# Side-chain swaps in a nanobody against YncA

The target is the L-amino acid N-acyltransferase YncA from Cohaesibacter.

Target sequence: MGNVLIRAAKRSDYEALAQLQLDSWQTSYNRFLPARYLHDQAPLDLMDQWRNMRLKADDFILVAFRDDHTGPAGFLSVRCRPAPFIDNLHCATAIRSRGTGQALMQAAFDRLRSRNKTSASLSVLVGNDAAKRFYLRLGATPGRVCREVIGDYPVDTEYMHWANF

Starting nanobody, numbered sequentially: QVQLVETGGGLVQAGGSLRLSCAASGNLSDDSPFGWFRQAPGKQRELVAAISDFGFTLYADSVKGRFTISRDNTKGSVYLQMNSLKPEDTAVYYCAASEWITETTREYYWGRGTQVTVSS

Backbone model:
């Protein structure tokens, strides 16, 4: 059983995180976004986003490492203003479902608690039932469905909320 | 008009090397990211490697350790050094770039492609 180490991301991690995010999008979002977007456009878009990444005060990115995986095993990002919102949770495809996502979520909750924050939310693509089940098991409650945009493509998302973690 | 022109394709034996070049002409912004993409017959076009203006890179898993992307900002050129080539690398290779036209609109530019054929 591999150990999970979680730390704050450094700028030197960003290339690996961009790659992990791209791989996650191409394997998890292929039912929701056009192939042309995911394969022709997303690589340049994600590179641009990570190259321009500037964390605002209180925002954070956590990176997970496992002793049975080379490089980052997953990452989670939180925008804290106006209220904590988890805008990314991605785990490496080969080791998905090995508890890395849960460990990242717990570390994020611990960090938010240390700042006197006990609520958070995120959104999940409508139809992504595995992700929704994961968040429900962690105690989230479903909220409204909204239209969001990923790379100029509208998608429906369902908000998930923790009122007191 | 932005134009991207690929050179350096050709026929090579497995285990060999090739170097692709992409020259950009026109008014492409200096901070535009570039990528090399490839498409084999009947397959989805896929990223091979991408590079930002200050050297941030992405690589497909299938080429990590074998291919290296680089750019020369003074010439506006992007290169792909391909080592340890395999028959599975056979494809048309495309250079691509993107830039923001407005705060909300991005444009994508593609070259016409160059054939790389790796024989066993």
């Amino acid at each position: 059983m591999g150990n999970v180490l979680i730390r704050a991301a450094k700028r030197s991690d960003y290339e690996a995180l961009a790659q992990l995010q791209l791989d996650s999008w191409q394997t998890s979002y292929n039912r929701f976004l056009p192939a042309r977007y995911l394969h022709d456009q997303a690589p340049l878009d994600l590179m641009d986003q990570w190259r321009n990444m500037r964390l605002k005060a209180d925002d954070f990115i956590l990176v997970a490492f496992r002793d049975d995986h080379t490089g980052p095993a997953g990452f989670l990002s939180v925008r804290c203003r106006p209220a904590p919102f988890i805008d990314n949770l991605h785990c490496a495809t080969a080791i998905r479902s090995r508890g890395t996502g849960q460990a990242l979520m717990q570390a994020a909750f611990d960090r938010l608690r240390s700042r006197n924050k006990t609520s958070a939310s995120l959104s999940v693509l409508v139809g992504n039932d595995a992700a929704k089940r994961f968040y429900l098991r962690l105690g989230a409650t479903p909220g409204r469905v909204c239209r969001e945009v990923i790379g100029d493509y509208p998608v429906d998302t369902e908000y998930m909320h923790w009122a007191n973690f | 008009q932005v134009q991207l022109v690929e050179t350096g394709g050709g026929l090579v034996q497995a285990g060999g090397s090739l170097r692709l070049s992409c020259a950009a002409s026109g008014n492409l912004s200096d901070d535009s990211p570039f990528g090399w993409f490839r498409q084999a017959p009947g397959k989805q076009r896929e990223l091979v490697a991408a590079i930002s203006d200050f050297g941030f890179t992405l690589y497909a898993d299938s080429v990590k350790g074998r291919f290296t992307i680089s750019r020369d900002n003074t010439k506006g050129s992007v290169y792909l050094q391909m080592n340890s080539l395999k028959p599975e690398d056979t494809a048309v290779y495309y250079c691509a770039a993107s830039e923001w036209i407005t705060e909300t609109t991005r444009e994508y530019y593609w070259g016409r492609g160059t054939q790389v054929t790796v024989s066993s």

All structures and outcomes here come from computed predictions, with no affinity measured.

## P33W/L58W

P33W/L58W is expected to reduce affinity sharply. In the starting design, Pro33 in CDR1 only grazes the target, while Leu58 in CDR2 rests against the target's Ala18, Gln19 and Met47. The double tryptophan design cannot be placed reliably. Either large ring could crowd the interface, and the starting design remains the parent.

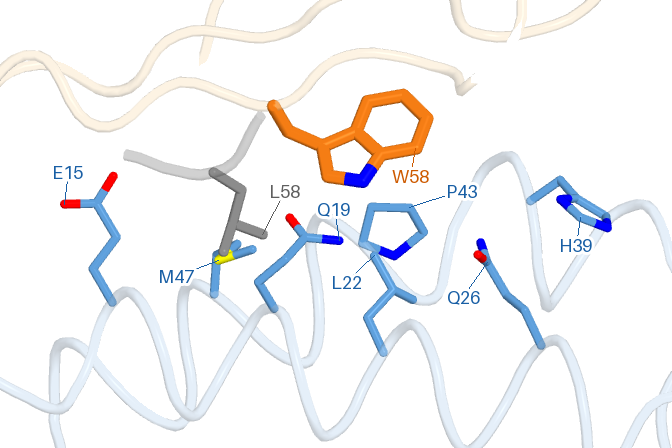
L58W near the target's Glu15, Gln19 and Met47, with the old side chain gray, the new one orange and target residues blue. Dashes in these pictures mark polar contacts in a single prediction; the text counts only contacts that most of the models share.

## F54L/R106I

With F54L/R106I, predicted binding is essentially unchanged. Leu54 in CDR2 leans on the target's Arg51, as phenylalanine did. In CDR3, Ile106 gives up arginine's salt bridges to the target's Asp45 and Asp48, while the binder's Pro33 gains contact with the target's Leu44. The bridges appear dispensable, though compensation is possible. Neither swap is kept.

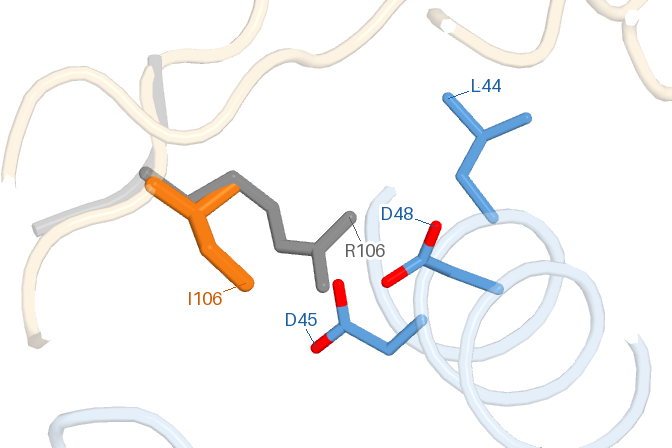
R106I beside the target's Leu44, Asp45 and Asp48.

## S52P/F56Y

S52P/F56Y gives a large predicted loss and is dropped. In the parent's CDR2, Ser52 contacts the target's Met47, and Phe56 nestles among the target's Tyr14, Glu15, Ala18, Met47 and Trp50. No dependable binding geometry emerges after the swaps. Proline could distort the loop, or tyrosine's hydroxyl could fit poorly; this design cannot separate the two.

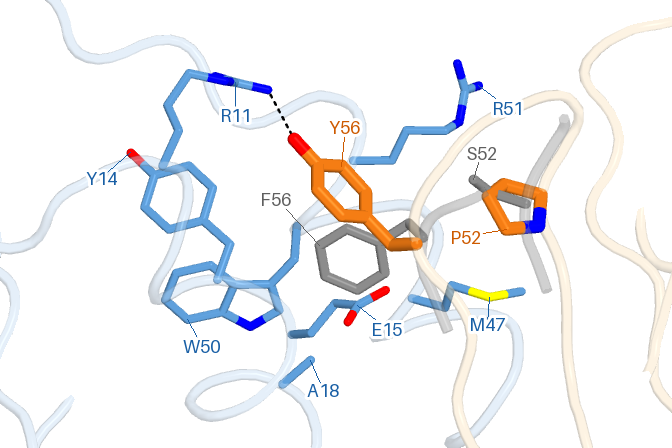
S52P/F56Y with the target's Tyr14, Glu15, Met47 and Trp50.

## S52A/D53E

S52A/D53E comes out ahead in the prediction and becomes the parent. Ala52 keeps serine's contact with the target's Met47 and adds Arg51, while the longer Glu53 preserves aspartate's salt bridge to that arginine. The binder's Phe56 now reaches Arg51 but leaves Ala18, and its Phe54 loses contact with Arg51. CDR2 may settle more comfortably around the arginine, although neither swap can be credited alone.

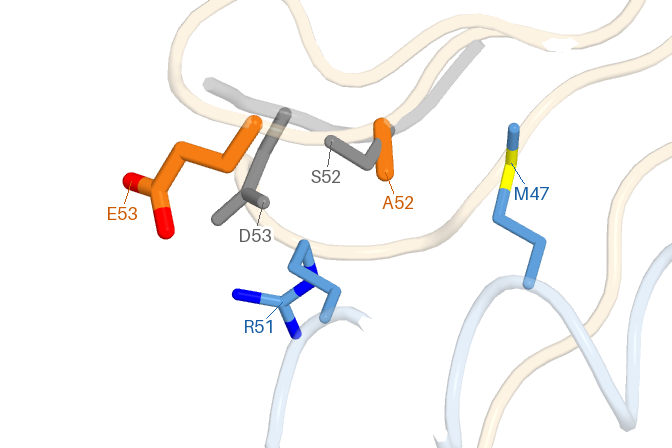
S52A/D53E next to the target's Met47 and Arg51.

## A50V

A50V is predicted to diminish binding. Ala50 in CDR2 touches the target's Met47, and valine extends this to Pro43 and Leu44. However, the binder's Pro33 and Ala52 lose Met47, and its Asp31 loses a backbone hydrogen bond to the target's Arg51. The branched side chain may wedge its neighbors away from the helix, so alanine stays.

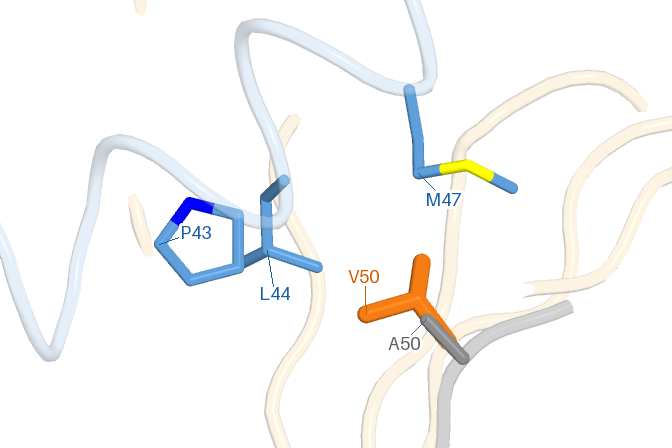
A50V facing the target's Pro43, Leu44 and Met47.

## Y59F

Y59F leaves predicted binding about the same and is not adopted. Either ring at this CDR2 position only brushes the target's Gln19, suggesting that the hydroxyl contributes little.

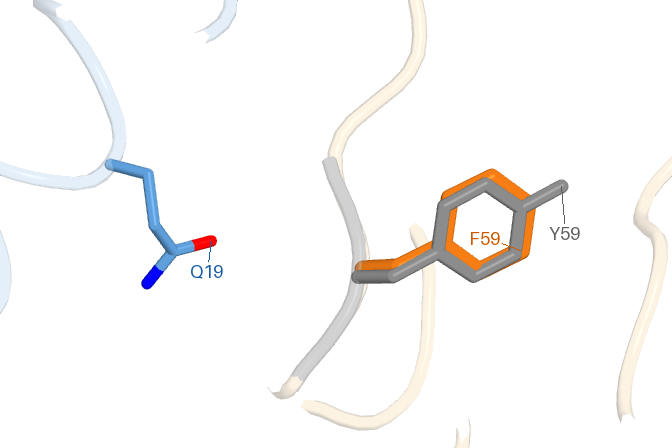
Y59F alongside the target's Gln19.

## Y108K

For Y108K, predicted binding is greatly reduced. Tyr108 in CDR3 lies against the target's Gln41 and Asp45 and hydrogen bonds to the latter. Lysine instead contacts the target's Leu44 and bonds to the backbone of Asp40. Despite the acidic surroundings, a flexible positive chain seems a poor substitute for the ring and hydroxyl. Tyrosine is retained.

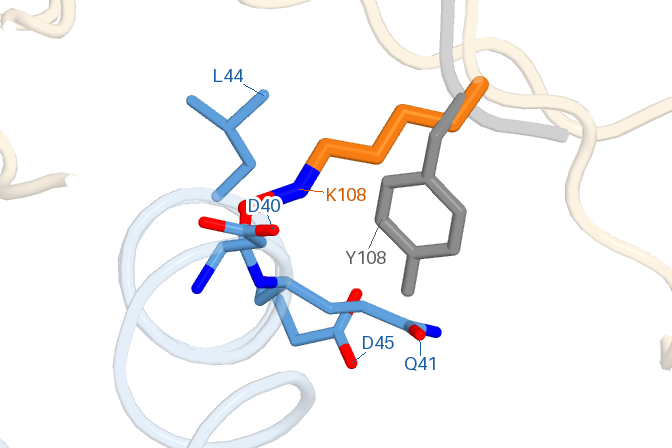
Y108K with the target's Asp40, Gln41, Leu44 and Asp45.

## G35S/E53Y

G35S/E53Y falls far behind in the prediction and is set aside. The parent's Gly35 in CDR1 has only marginal contact with the target's Leu44, while its Glu53 pairs with the target's Arg51. The new design has no trustworthy placement. Tyrosine cannot form that salt bridge, and serine adds bulk where there was none; either could matter.

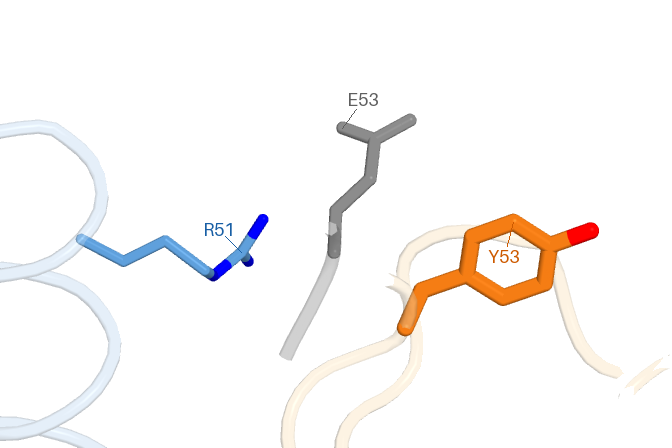
E53Y beside the target's Arg51.

## L58S

L58S is expected to reduce affinity substantially. Serine hydrogen bonds to the target's Gln19 but surrenders leucine's packing against Glu15, Ala18, Gln19 and Met47. The binder's Pro33 also loses Met47. One polar bond apparently cannot replace this nonpolar coverage, and the parent keeps leucine.

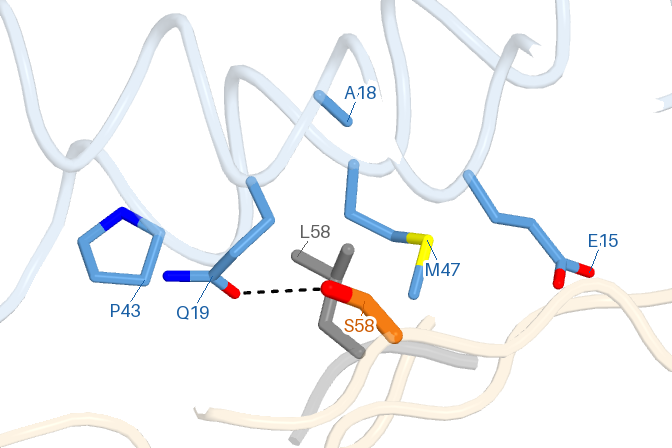
L58S near the target's Glu15, Ala18, Gln19 and Met47.

## P33Y

Predicted binding holds level with P33Y. The parent's proline contacts the target's Leu44 and Met47. Tyrosine lies against Met47, Asp48 and Arg51, hydrogen bonding to the last two and to Asn52. Meanwhile, the binder's Asp31 loses its backbone bond to Arg51, and its Ala52 leaves Met47. Gains and losses may cancel, and the swap is not carried forward.

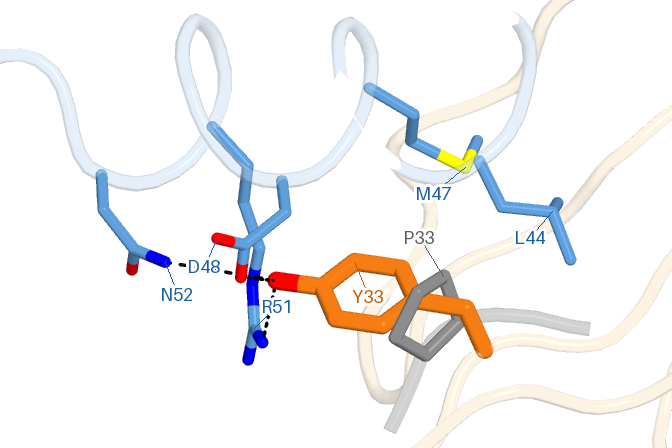
P33Y with the target's Met47, Asp48, Arg51 and Asn52.

## L58K

L58K brings a steep predicted loss. Leucine's contacts with the target's Glu15, Ala18, Gln19 and Met47 give way to an uncertain binding arrangement. Although Glu15 offers an opposite charge, this result and the serine design suggest that the spot needs nonpolar packing. The parent stands.

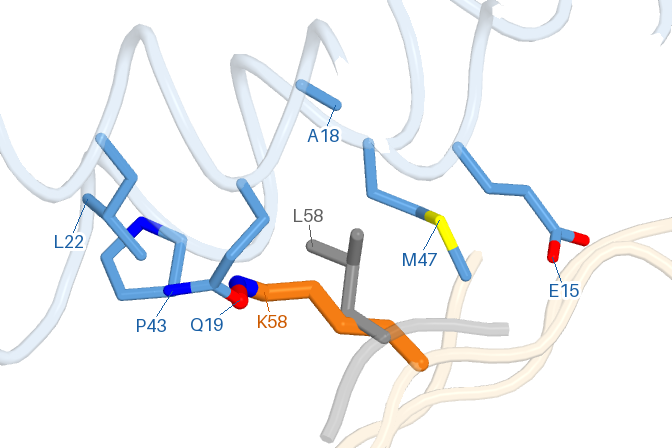
L58K near the target's Glu15, Ala18, Gln19 and Met47.

## F56Y

On its own, F56Y is predicted to diminish binding severely. Tyrosine keeps phenylalanine's contacts with the target's Tyr14, Glu15, Met47, Trp50 and Arg51, and adds hydrogen bonds to the backbone of Tyr14 and Glu15. The binder's Pro33 loses Met47, but the contacts hardly explain so large a drop. Burying the hydroxyl may be costly. This swap is rejected, and it could also account for the S52P/F56Y result.

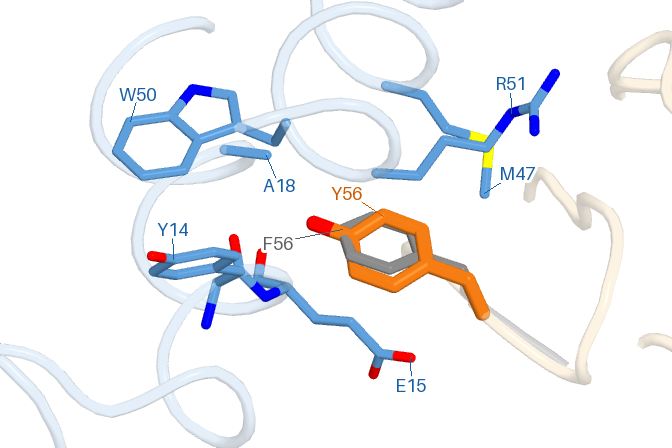
F56Y among the target's Tyr14, Glu15, Met47, Trp50 and Arg51.

## F56D/Y108H

F56D/Y108H comes out far behind in the prediction and is discarded. Aspartate puts a negative charge where the binder's Phe56 met the target's Glu15, Met47 and Trp50. Histidine shortens the side chain that reached the target's Gln41 and Asp45. With no reliable model of the complex, either change could be responsible.

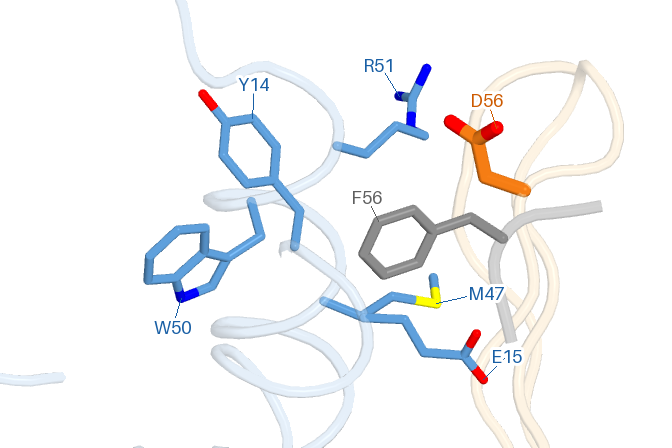
F56D near the target's Tyr14, Glu15, Met47 and Trp50.

## F56V/T57I

With F56V/T57I, predicted binding is heavily reduced, and the binder's placement becomes uncertain. Valine is nonpolar but probably too short to span the target's Tyr14, Met47 and Trp50 as phenylalanine does. The parent's Thr57 bonds to the target's Glu15 through the backbone, which isoleucine could in principle preserve. The effects cannot be separated, and neither swap is kept.

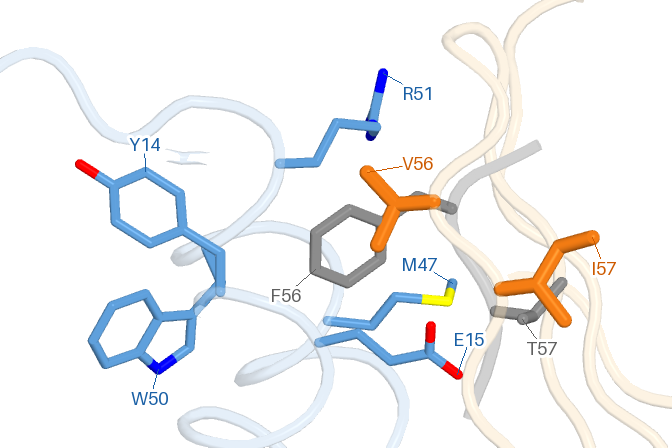
F56V/T57I with the target's Tyr14, Glu15, Met47 and Trp50.

## A96I

A96I produces a large predicted loss. At the base of CDR3, isoleucine presses on the target's Leu44, which alanine only skimmed, while the binder's Ser98 loses that contact. The binder's Gln44 gains a hydrogen bond to the target's His39, and its Asp61 moves away from the like-charged Asp23. These seemingly helpful changes leave the loss unexplained, though the added bulk may shift the binder. Alanine stays.

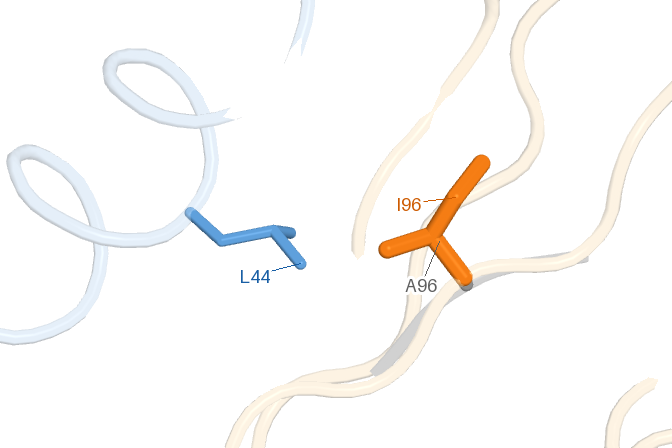
A96I beside the target's Leu44.

## G35Y/Y59T

G35Y/Y59T is expected to reduce affinity drastically and is not retained. The parent's Gly35 and Tyr59 make only faint contact with the target's Leu44 and Gln19, respectively, yet the new design yields no convincing complex. A ring may not fit in glycine's place, but threonine's effect is not isolated.

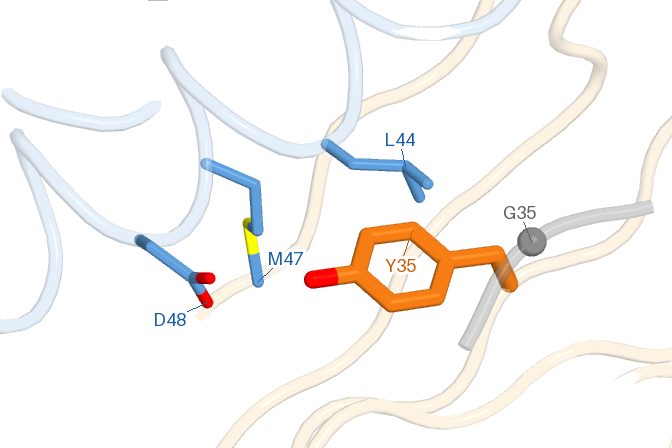
G35Y near the target's Leu44, Met47 and Asp48.

## F54N

F54N is expected to enhance affinity and is kept. The parent's Phe54 has no consistent target contact, and asparagine only grazes the target's Arg51. The binder's Phe56 regains the target's Ala18, while its Ala52 loses Met47. Direct contacts explain little, but a small polar residue may suit this loop position and help seat Phe56.

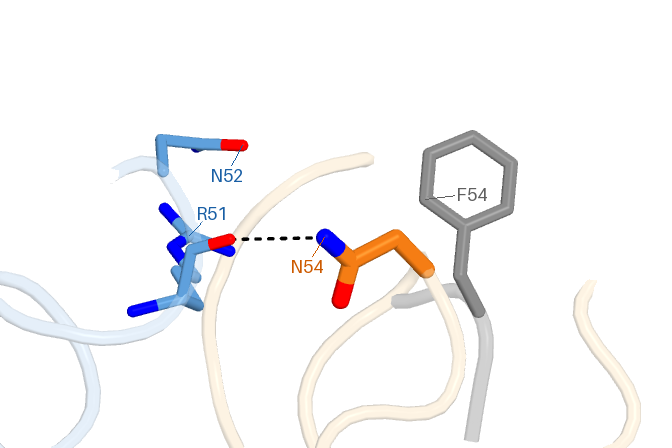
F54N next to the target's Arg51 and Asn52.

## The final design and what the target favors

The best design carries S52A/D53E/F54N. It comes out far ahead of the start in the prediction, with a confidently modelled interface.

Final sequence: QVQLVETGGGLVQAGGSLRLSCAASGNLSDDSPFGWFRQAPGKQRELVAAIAENGFTLYADSVKGRFTISRDNTKGSVYLQMNSLKPEDTAVYYCAASEWITETTREYYWGRGTQVTVSS

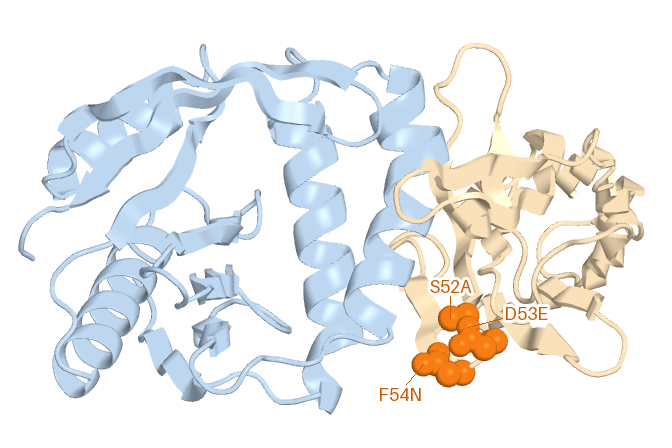
The final complex, with the target pale blue, the binder pale orange and side chains that differ from the start as orange spheres.

The predictions favor nonpolar packing from CDR2 around the target's Met47: phenylalanine at binder position 56, reaching Tyr14 and Trp50, and leucine at 58, covering Ala18 and Gln19. Near the target's Arg51, they favor alanine at 52, glutamate at 53 and asparagine at 54.

In CDR3, tyrosine at 108 suits the target's Gln41 and Asp45. The binder's Trp100 and Arg106 also engage the target's Asp48, although Arg106 appears replaceable. The framework's Phe37, Arg45, Leu47 and Trp110 cover the target's Asp40 and Pro43, but their preferences are untested.

The predictions disfavor a hydroxyl on the ring at binder position 56, serine or lysine at 58, lysine at 108, and branched bulk at 50 or 96. Enlarging Gly35 also looks risky, though only paired swaps test it. On this helical surface, an added hydrogen bond or contact does not by itself bring a predicted gain, especially when existing packing is lost.